Student: The target is an ACT domain-containing protein from Pseudonocardia: MTLLDDRRPSPGFRMHRRYEIVVSGGLTGALAAAETLRDCGLPVRDFSVEVREGIPYSSVFATVSMTDAEAPAFADRLRAHPSVLAVDPS

The starting nanobody, numbered sequentially along its chain, is: EVQLVESGGGLVQPGGSLRLSCAASGFTFSYYAMSWVRQAPGKGLEWVATIRPDGSKADYVDSVKGRFTISRDNAKKSLYLQMNSLRAEDTAVYYCARLAIWRNWRKYRGQGTLVTVSS

The predicted pose of the binder on its target:
């Protein structure tokens, strides 16, 4: 009997998206990016930090599960932090 | 397609000045910190300066502090480098680049503009 199909609407397509987040302030800036990632409430599947000697910037790499609709707000939230200099999908 | 086009290079005597420009298209310019990097003949890349997306802060390599000024105009999608008190060691090809793509900077840089500082 299938007259009433009560399957819930599918959520939006969730994809794993890889980002490079460039931060100032070395480890302190990287930790601020991590806190922002946590506060966004999206699942983070991968996380690493590359510190570059001789350059006052570091890269935070993260793979985050999100829909197309969630991506702009995620990026805008990161960009709002003073230590975040760039958010680039990789 | 990201495009970055540098201009303003040329031959200048020591102590002289030049102003480099970079026209950007194909991406949301105001989202990205922007950098100047340079490559002297036969040498590797050297980071020169970076400016924040909103223009609020700039950072410089020590050898150019006090002589070079990086600036941006987000409405015109343009990046600038004012170079004063030029020295022979500033001779290089100068590239405009998006900072966030260091691993792939060649894909997201312009063709460069040559600055020659010579008597």
């Amino acid at each position: 009997m299938t007259l009433l199909d009560d399957r819930r609407p599918s959520p939006g397509f969730r994809m794993h998206r890889r980002y490079e987040i460039v931060v100032s302030g070395g480890l302190t800036g990287a930790l601020a990016a991590a806190e922002t990632l946590r506060d966004c409430g999206l699942p983070v599947r991968d996380f690493s930090v590359e510190v570059r000697e001789g350059i006052p910037y570091s890269s935070v790499f993260a793979t985050v599960s999100m829909t197309d609709a969630e991506a702009p707000a995620f990026a805008d939230r990161l960009r709002a932090h003073p230590s975040v200099l760039a958010v680039d999908p990789s | 397609e990201v495009q970055l086009v540098e201009s303003g290079g040329g031959l200048v005597q020591p102590g002289g000045s030049l102003r480099l420009s970079c026209a950007a298209s194909g991406f949301t310019f105001s989202y990205y910190a922007m950098s100047w990097v340079r490559q002297a003949p036969g040498k590797g890349l050297e980071w020169v300066a970076t400016i924040r997306p909103d223009g609020s802060k700039a950072d410089y390599v020590d050898s150019v502090k006090g002589r070079f000024t990086i600036s941006r105009d987000n409405a015109k999608k343009s990046l600038y480098l004012q170079m004063n008190s030029l020295r022979a060691e500033d001779t290089a090809v100068y590239y405009c680049a998006r900072l966030a793509i260091w691993r792939n900077w060649r894909k997201y840089r312009g063709q460069g503009t040559l600055v020659t500082v010579s008597s």

Tutor: All structures and binding outcomes here are computational predictions, not measurements.

Student: What does p.Trp102Tyr, in the binder's CDR3, do in the first trial?

Tutor: Predicted binding is about the same. Tryptophan rests against the target's loop residues Arg52 and Ile55, and tyrosine reaches both, so this smaller ring seems sufficient. The template, meaning the best design so far, remains the starting sequence.

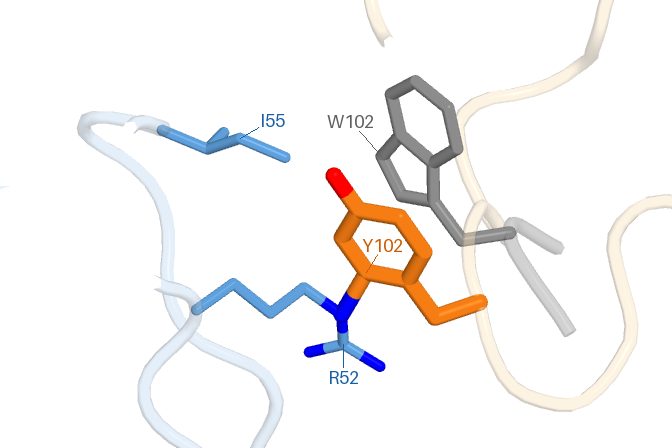
The p.Trp102Tyr replacement, with the old side chain gray, the new one orange, and target Arg52 and Ile55 blue. Only one of the repeated predictions is pictured each time, with dashes for its possible hydrogen bonds; the text goes by what most predictions agree on, which may be fewer bonds.

Student: And p.Tyr32Arg, in CDR1?

Tutor: It is predicted to weaken binding. Tyr32 lies against target Asp88, which might seem a natural partner for arginine. The variant cannot be placed reliably on the target, though, so the contacts offer no explanation.

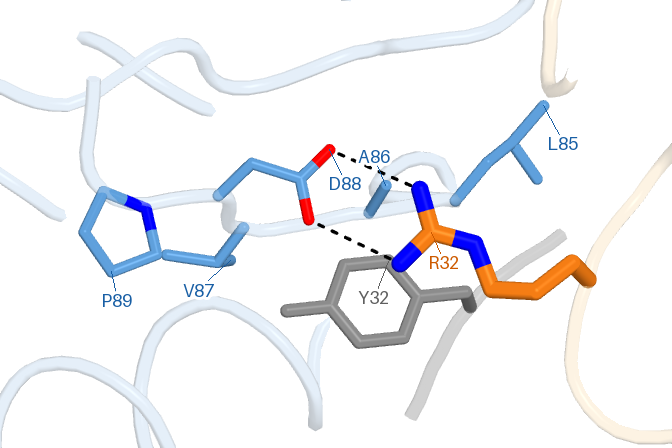
The p.Tyr32Arg replacement beside target residues Leu85 through Pro89.

Student: What about p.Trp102Gln?

Tutor: Predicted affinity is essentially unchanged, and the template stays. Glutamine gives up target Ile55 but still touches target Arg52 and hydrogen-bonds to it. Elsewhere, binder Leu99 gains target Leu85, while binder Asp59 leaves target Pro56. The gains may offset the losses.

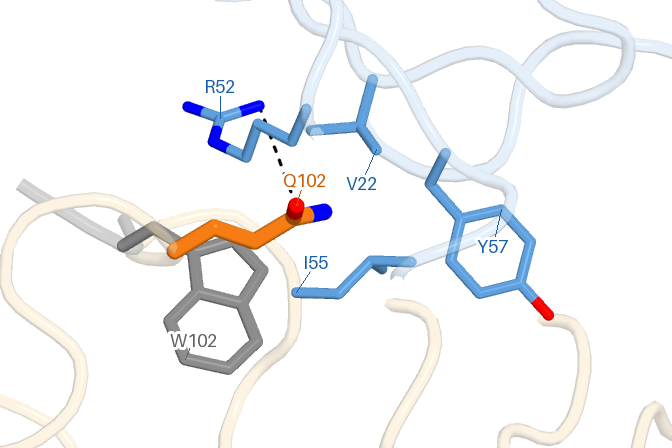
The p.Trp102Gln replacement with target Val22, Arg52, Ile55 and Tyr57.

Student: How does p.Leu99Lys, also in CDR3, fare?

Tutor: By the model, it is less likely to bind. Leu99 nestles against target Val22 and Tyr57. Putting a charge on that largely nonpolar patch is probably costly, although there is no dependable structure of the variant to show it.

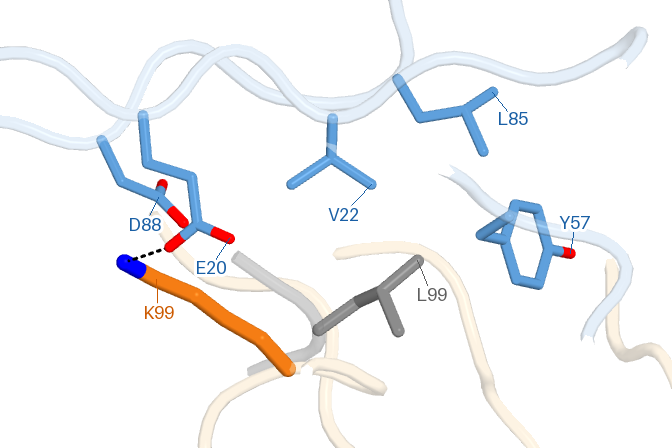
The p.Leu99Lys replacement among target Glu20, Val22, Tyr57, Leu85 and Asp88.

Student: Suppose p.Leu99Val comes together with p.Trp102Gln?

Tutor: Predicted binding stays about level, so neither is kept. Valine, still hydrophobic, preserves the contacts with target Val22 and Tyr57. Gln102 sits against target Glu20 and Phe61 instead of tryptophan's partners, with a backbone hydrogen bond to Glu20. Binder Tyr32 gains target Ala86, but binder Arg103 loses target Phe61 and its salt bridge to Glu50, and binder Asp59 loses target Pro56.

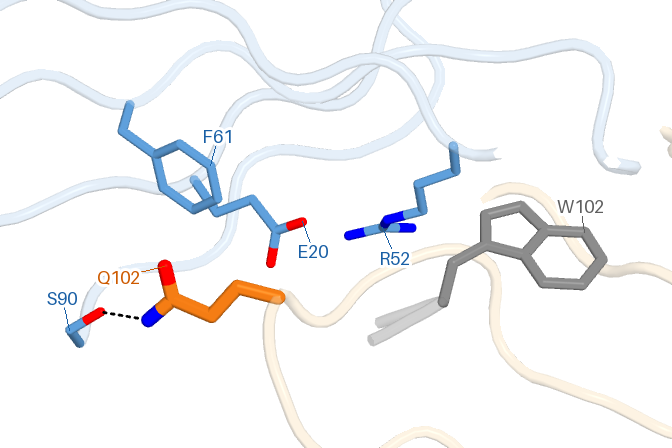
The p.Trp102Gln replacement near target Glu20, Arg52, Phe61 and Ser90, with the old binder overlaid on the new pose.

Student: What happens with p.Arg52Pro in CDR2 plus p.Arg103Ser in CDR3?

Tutor: Predicted affinity is lower. In the template, the binder's Arg52 hydrogen-bonds to target Ser24 and the backbone of Pro82, and leans on Leu85. Binder Arg103 pairs with target Glu50 and touches Phe61. Neither new side chain has arginine's reach or charge, but the variant's placement is uncertain and neither can be blamed alone.

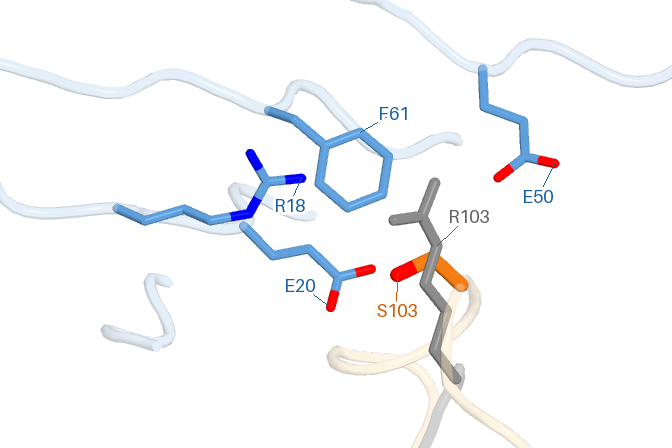
The p.Arg103Ser replacement with target Arg18, Glu20, Glu50 and Phe61.

Student: And p.Tyr32Trp?

Tutor: Predicted binding is weaker. The modelled complex is too uncertain to say what becomes of tyrosine's contact with target Asp88. Since both arginine and a larger aromatic fall short, the site may prefer tyrosine's particular size and hydroxyl.

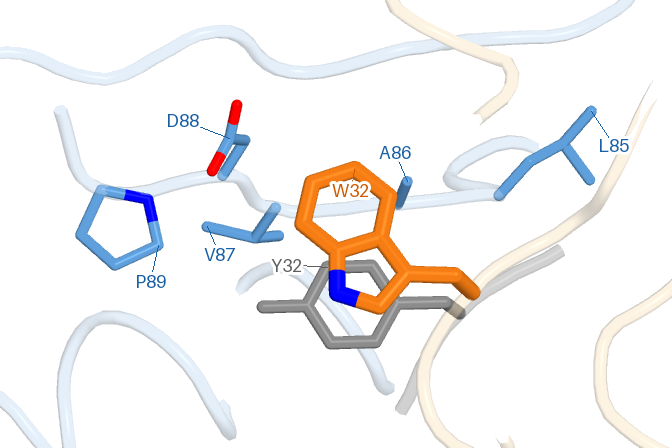
The p.Tyr32Trp replacement alongside target residues Leu85 through Pro89.

Student: What does p.Ala100Pro do in CDR3?

Tutor: It is predicted to strengthen binding greatly, and this variant becomes the template. Alanine touches only target Asp88, whereas proline also reaches Glu20 and Val22 on the target's strands. Binder Tyr32 now meets target Ala86, binder Leu99 meets target Leu85, and binder Tyr108 hydrogen-bonds to target Asp88. Proline adds nonpolar surface and restricts the backbone, which may hold the loop in a shape that fits.

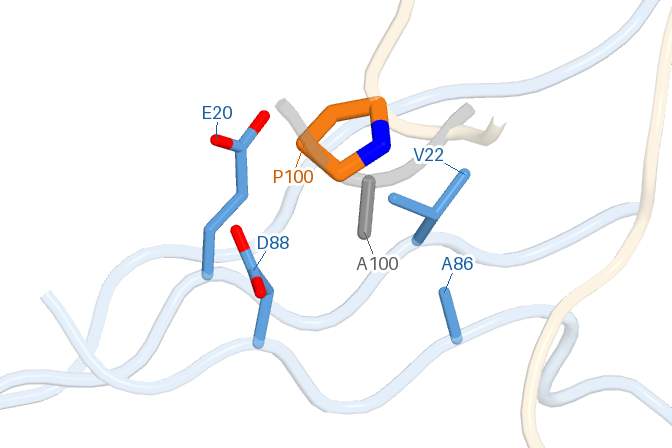
The p.Ala100Pro replacement with target Glu20, Val22, Ala86 and Asp88.

Student: How about p.Tyr31Met, in CDR1?

Tutor: That design is far less likely to bind, by the model. Tyr31 lies against Arg79 in a target helix. An aromatic ring suits arginine's flat, charged end, and flexible methionine may be a poor substitute, though no trustworthy pose supports that inference.

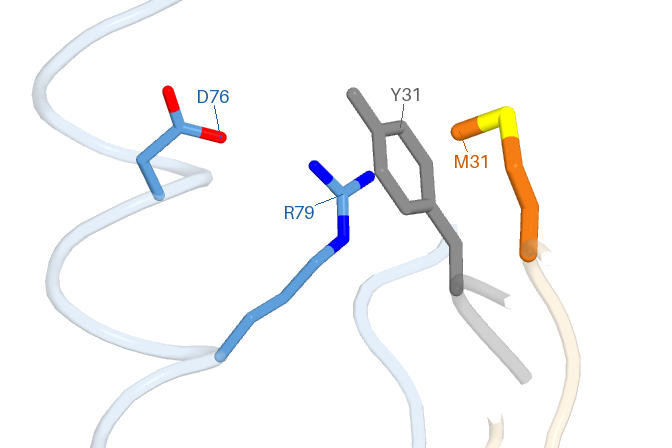
The p.Tyr31Met replacement near target Asp76 and Arg79.

Student: What comes of p.Trp102Phe?

Tutor: Predicted affinity is lower. Phenylalanine keeps target Ile55 but loses target Arg52, and the binder's framework Trp47 loses Ile55. Tryptophan, tyrosine and glutamine all have a polar group that phenylalanine lacks, which may matter here. However, tyrosine and glutamine belong to trials on the earlier template, so the comparison is loose.

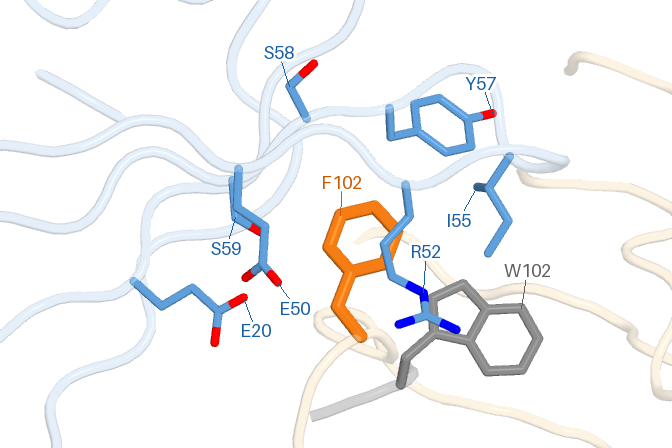
The p.Trp102Phe replacement with target residues including Glu20, Arg52, Ile55 and Tyr57.

Student: And p.Arg52Phe, in the binder's CDR2?

Tutor: Predicted binding is stronger, so Phe52 joins Pro100 in the template. Arginine's hydrogen bonds to target Ser24 and Pro82 disappear, and the ring settles against Ser24 and Leu85. Binder Asp59 gains contact with target Tyr57, while Pro100 loses target Val22. Covering the leucine with a nonpolar ring may be worth more than hydrogen bonds that compete with water.

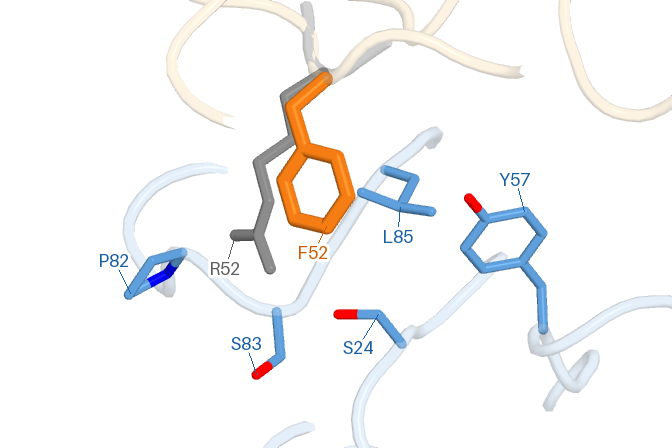
The p.Arg52Phe replacement among target Ser24, Tyr57, Pro82, Ser83 and Leu85.

Student: What about p.Pro100Arg with p.Trp102Glu?

Tutor: Together they are predicted to weaken binding sharply. Arg100 turns proline's contacts with target Glu20 and Asp88 into salt bridges. But Glu102 loses tryptophan's contacts with target Val22, Arg52, Ile55 and Tyr57 and, despite a backbone hydrogen bond to Glu20, brings a like charge close to it. Binder Tyr108 also lets go of target Asp88. Repulsion, lost packing and a looser loop could each contribute.

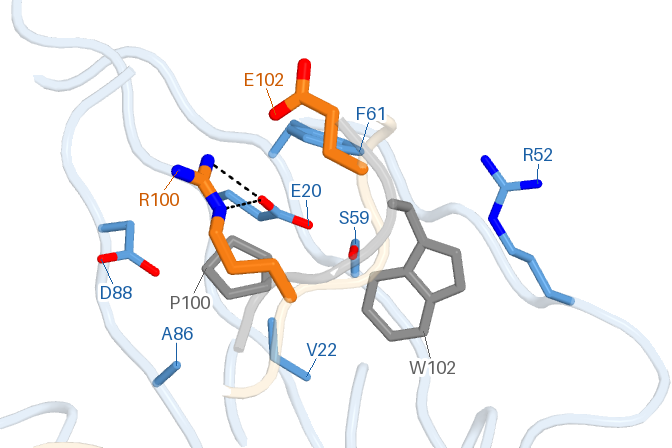
The p.Pro100Arg and p.Trp102Glu replacements with target residues including Glu20, Val22, Arg52 and Asp88.

Student: How do p.Ala33Gly in CDR1 and p.Ile101Trp in CDR3 fare together?

Tutor: Predicted affinity is much higher, and both enter the template. Glycine loses alanine's side-chain contact with target Leu85 but keeps the hydrogen bond between their backbones. Position 101 makes no lasting target contact before or after. Binder Tyr32 gains packing and a hydrogen bond with target Asp88, and binder Trp102 hydrogen-bonds to target Glu20, although binder Leu99 loses target Val22. The loops may settle differently, but the contacts do not fully explain the gain or show which replacement supplies it.

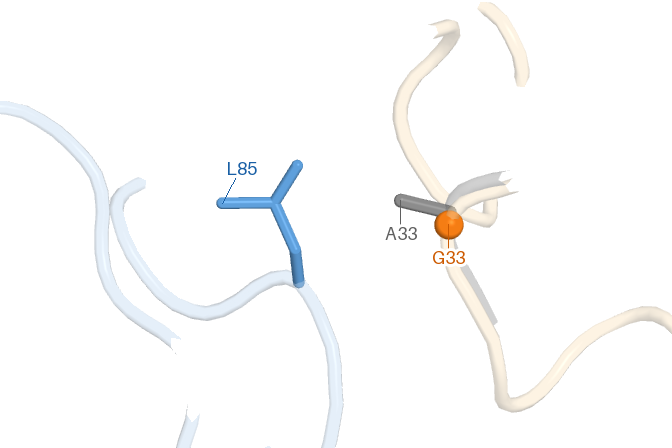
The p.Ala33Gly replacement beside target Leu85.

Student: And p.Tyr31Gln in CDR1 with p.Thr50Tyr in CDR2?

Tutor: Predicted binding is much weaker. Gln31 still touches target Arg79, and Tyr50 adds target Pro56 and Leu85 to threonine's contact with Tyr57. Binder Phe52 and Lys57 gain contacts too. However, binder Asp59 loses its hydrogen bond and packing with target Tyr57, and binder Trp47 loses target Ile55. The bulkier residue 50 may displace its neighbors, or the missing ring at 31 may be the cost.

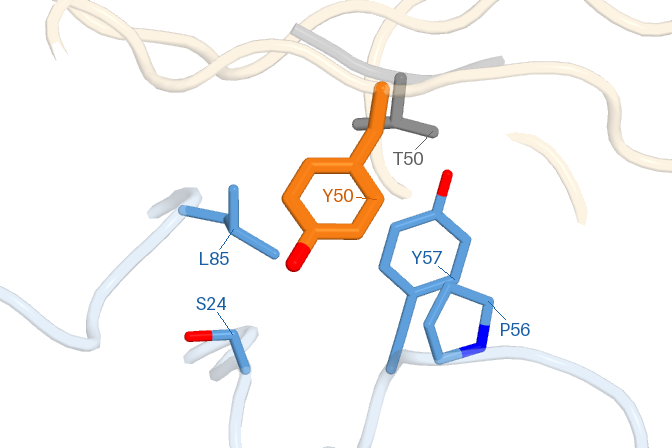
The p.Thr50Tyr replacement with target Ser24, Pro56, Tyr57 and Leu85.

Student: What does p.Arg98Gln, in CDR3, do?

Tutor: The design is about as likely to bind, by the model, and the template is unchanged. Arginine forms a salt bridge with target Asp88, which glutamine only grazes. That bridge apparently adds little, perhaps because other binder residues already engage Asp88.

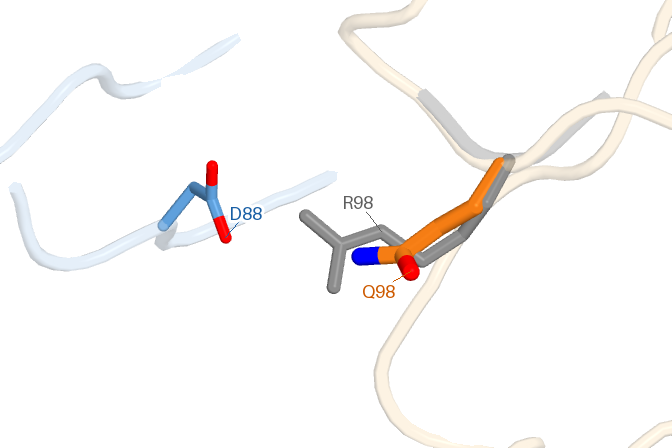
The p.Arg98Gln replacement beside target Asp88.

Student: What about p.Phe52Asn with p.Pro100Glu?

Tutor: Predicted affinity is far lower. Asn52 trades the ring's contacts with target Ser24 and Leu85 for a hydrogen bond to the backbone of Pro82. Glu100 loses proline's fit against target Glu20 and Asp88 and puts a negative charge near Asp88. Target Tyr57 switches its hydrogen bonding from binder Asp59 to binder Ser35 and Thr50. Repulsion and lost packing are both plausible causes, and this trial cannot separate them.

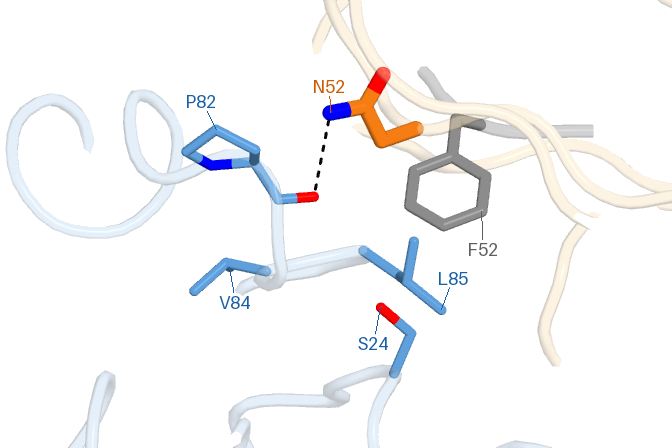
The p.Phe52Asn replacement with target Ser24, Pro82, Val84 and Leu85.

Student: Which design ranks best overall?

Tutor: The one carrying p.Ala33Gly, p.Arg52Phe, p.Ala100Pro and p.Ile101Trp. Its predicted binding is far stronger than the starting design's, and its interface is modelled with confidence. Its sequence is: EVQLVESGGGLVQPGGSLRLSCAASGFTFSYYGMSWVRQAPGKGLEWVATIFPDGSKADYVDSVKGRFTISRDNAKKSLYLQMNSLRAEDTAVYYCARLPWWRNWRKYRGQGTLVTVSS

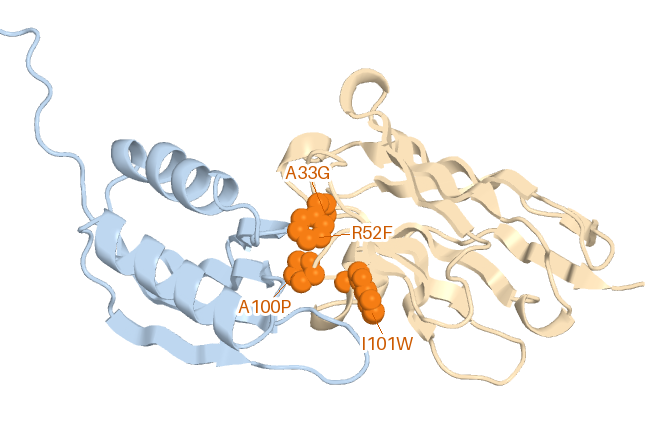
The whole final complex, with the target pale blue, the binder pale orange and the side chains that differ from the start as orange spheres.

Student: So what does this target want from a binder?

Tutor: The predictions favor a close fit over the target's strands, around Glu20, Val22 and Leu85 through Asp88. On the binder, the clearest preferences are proline at 100 and phenylalanine at 52. Gly33, bonded through its backbone to target Leu85, is favored as a pair with Trp101. Tyrosines suit 31 and 32, facing target Arg79 and Asp88, and a hydrophobic side chain suits 99. Position 102 takes tryptophan or, on the starting template, tyrosine or glutamine, while the charge at 98 appears dispensable.

The best model also keeps binder Trp47, Thr50 and Asp59 against the target loop from Ile55 to Tyr57, and binder Arg103 paired with target Glu20 and Glu50, though no trial isolates these. The predictions disfavor methionine at 31, arginine or tryptophan at 32, lysine at 99 and phenylalanine at 102. On the less direct evidence of paired replacements, they also argue against extra bulk at 50 and acidic side chains beside target Glu20 or Asp88.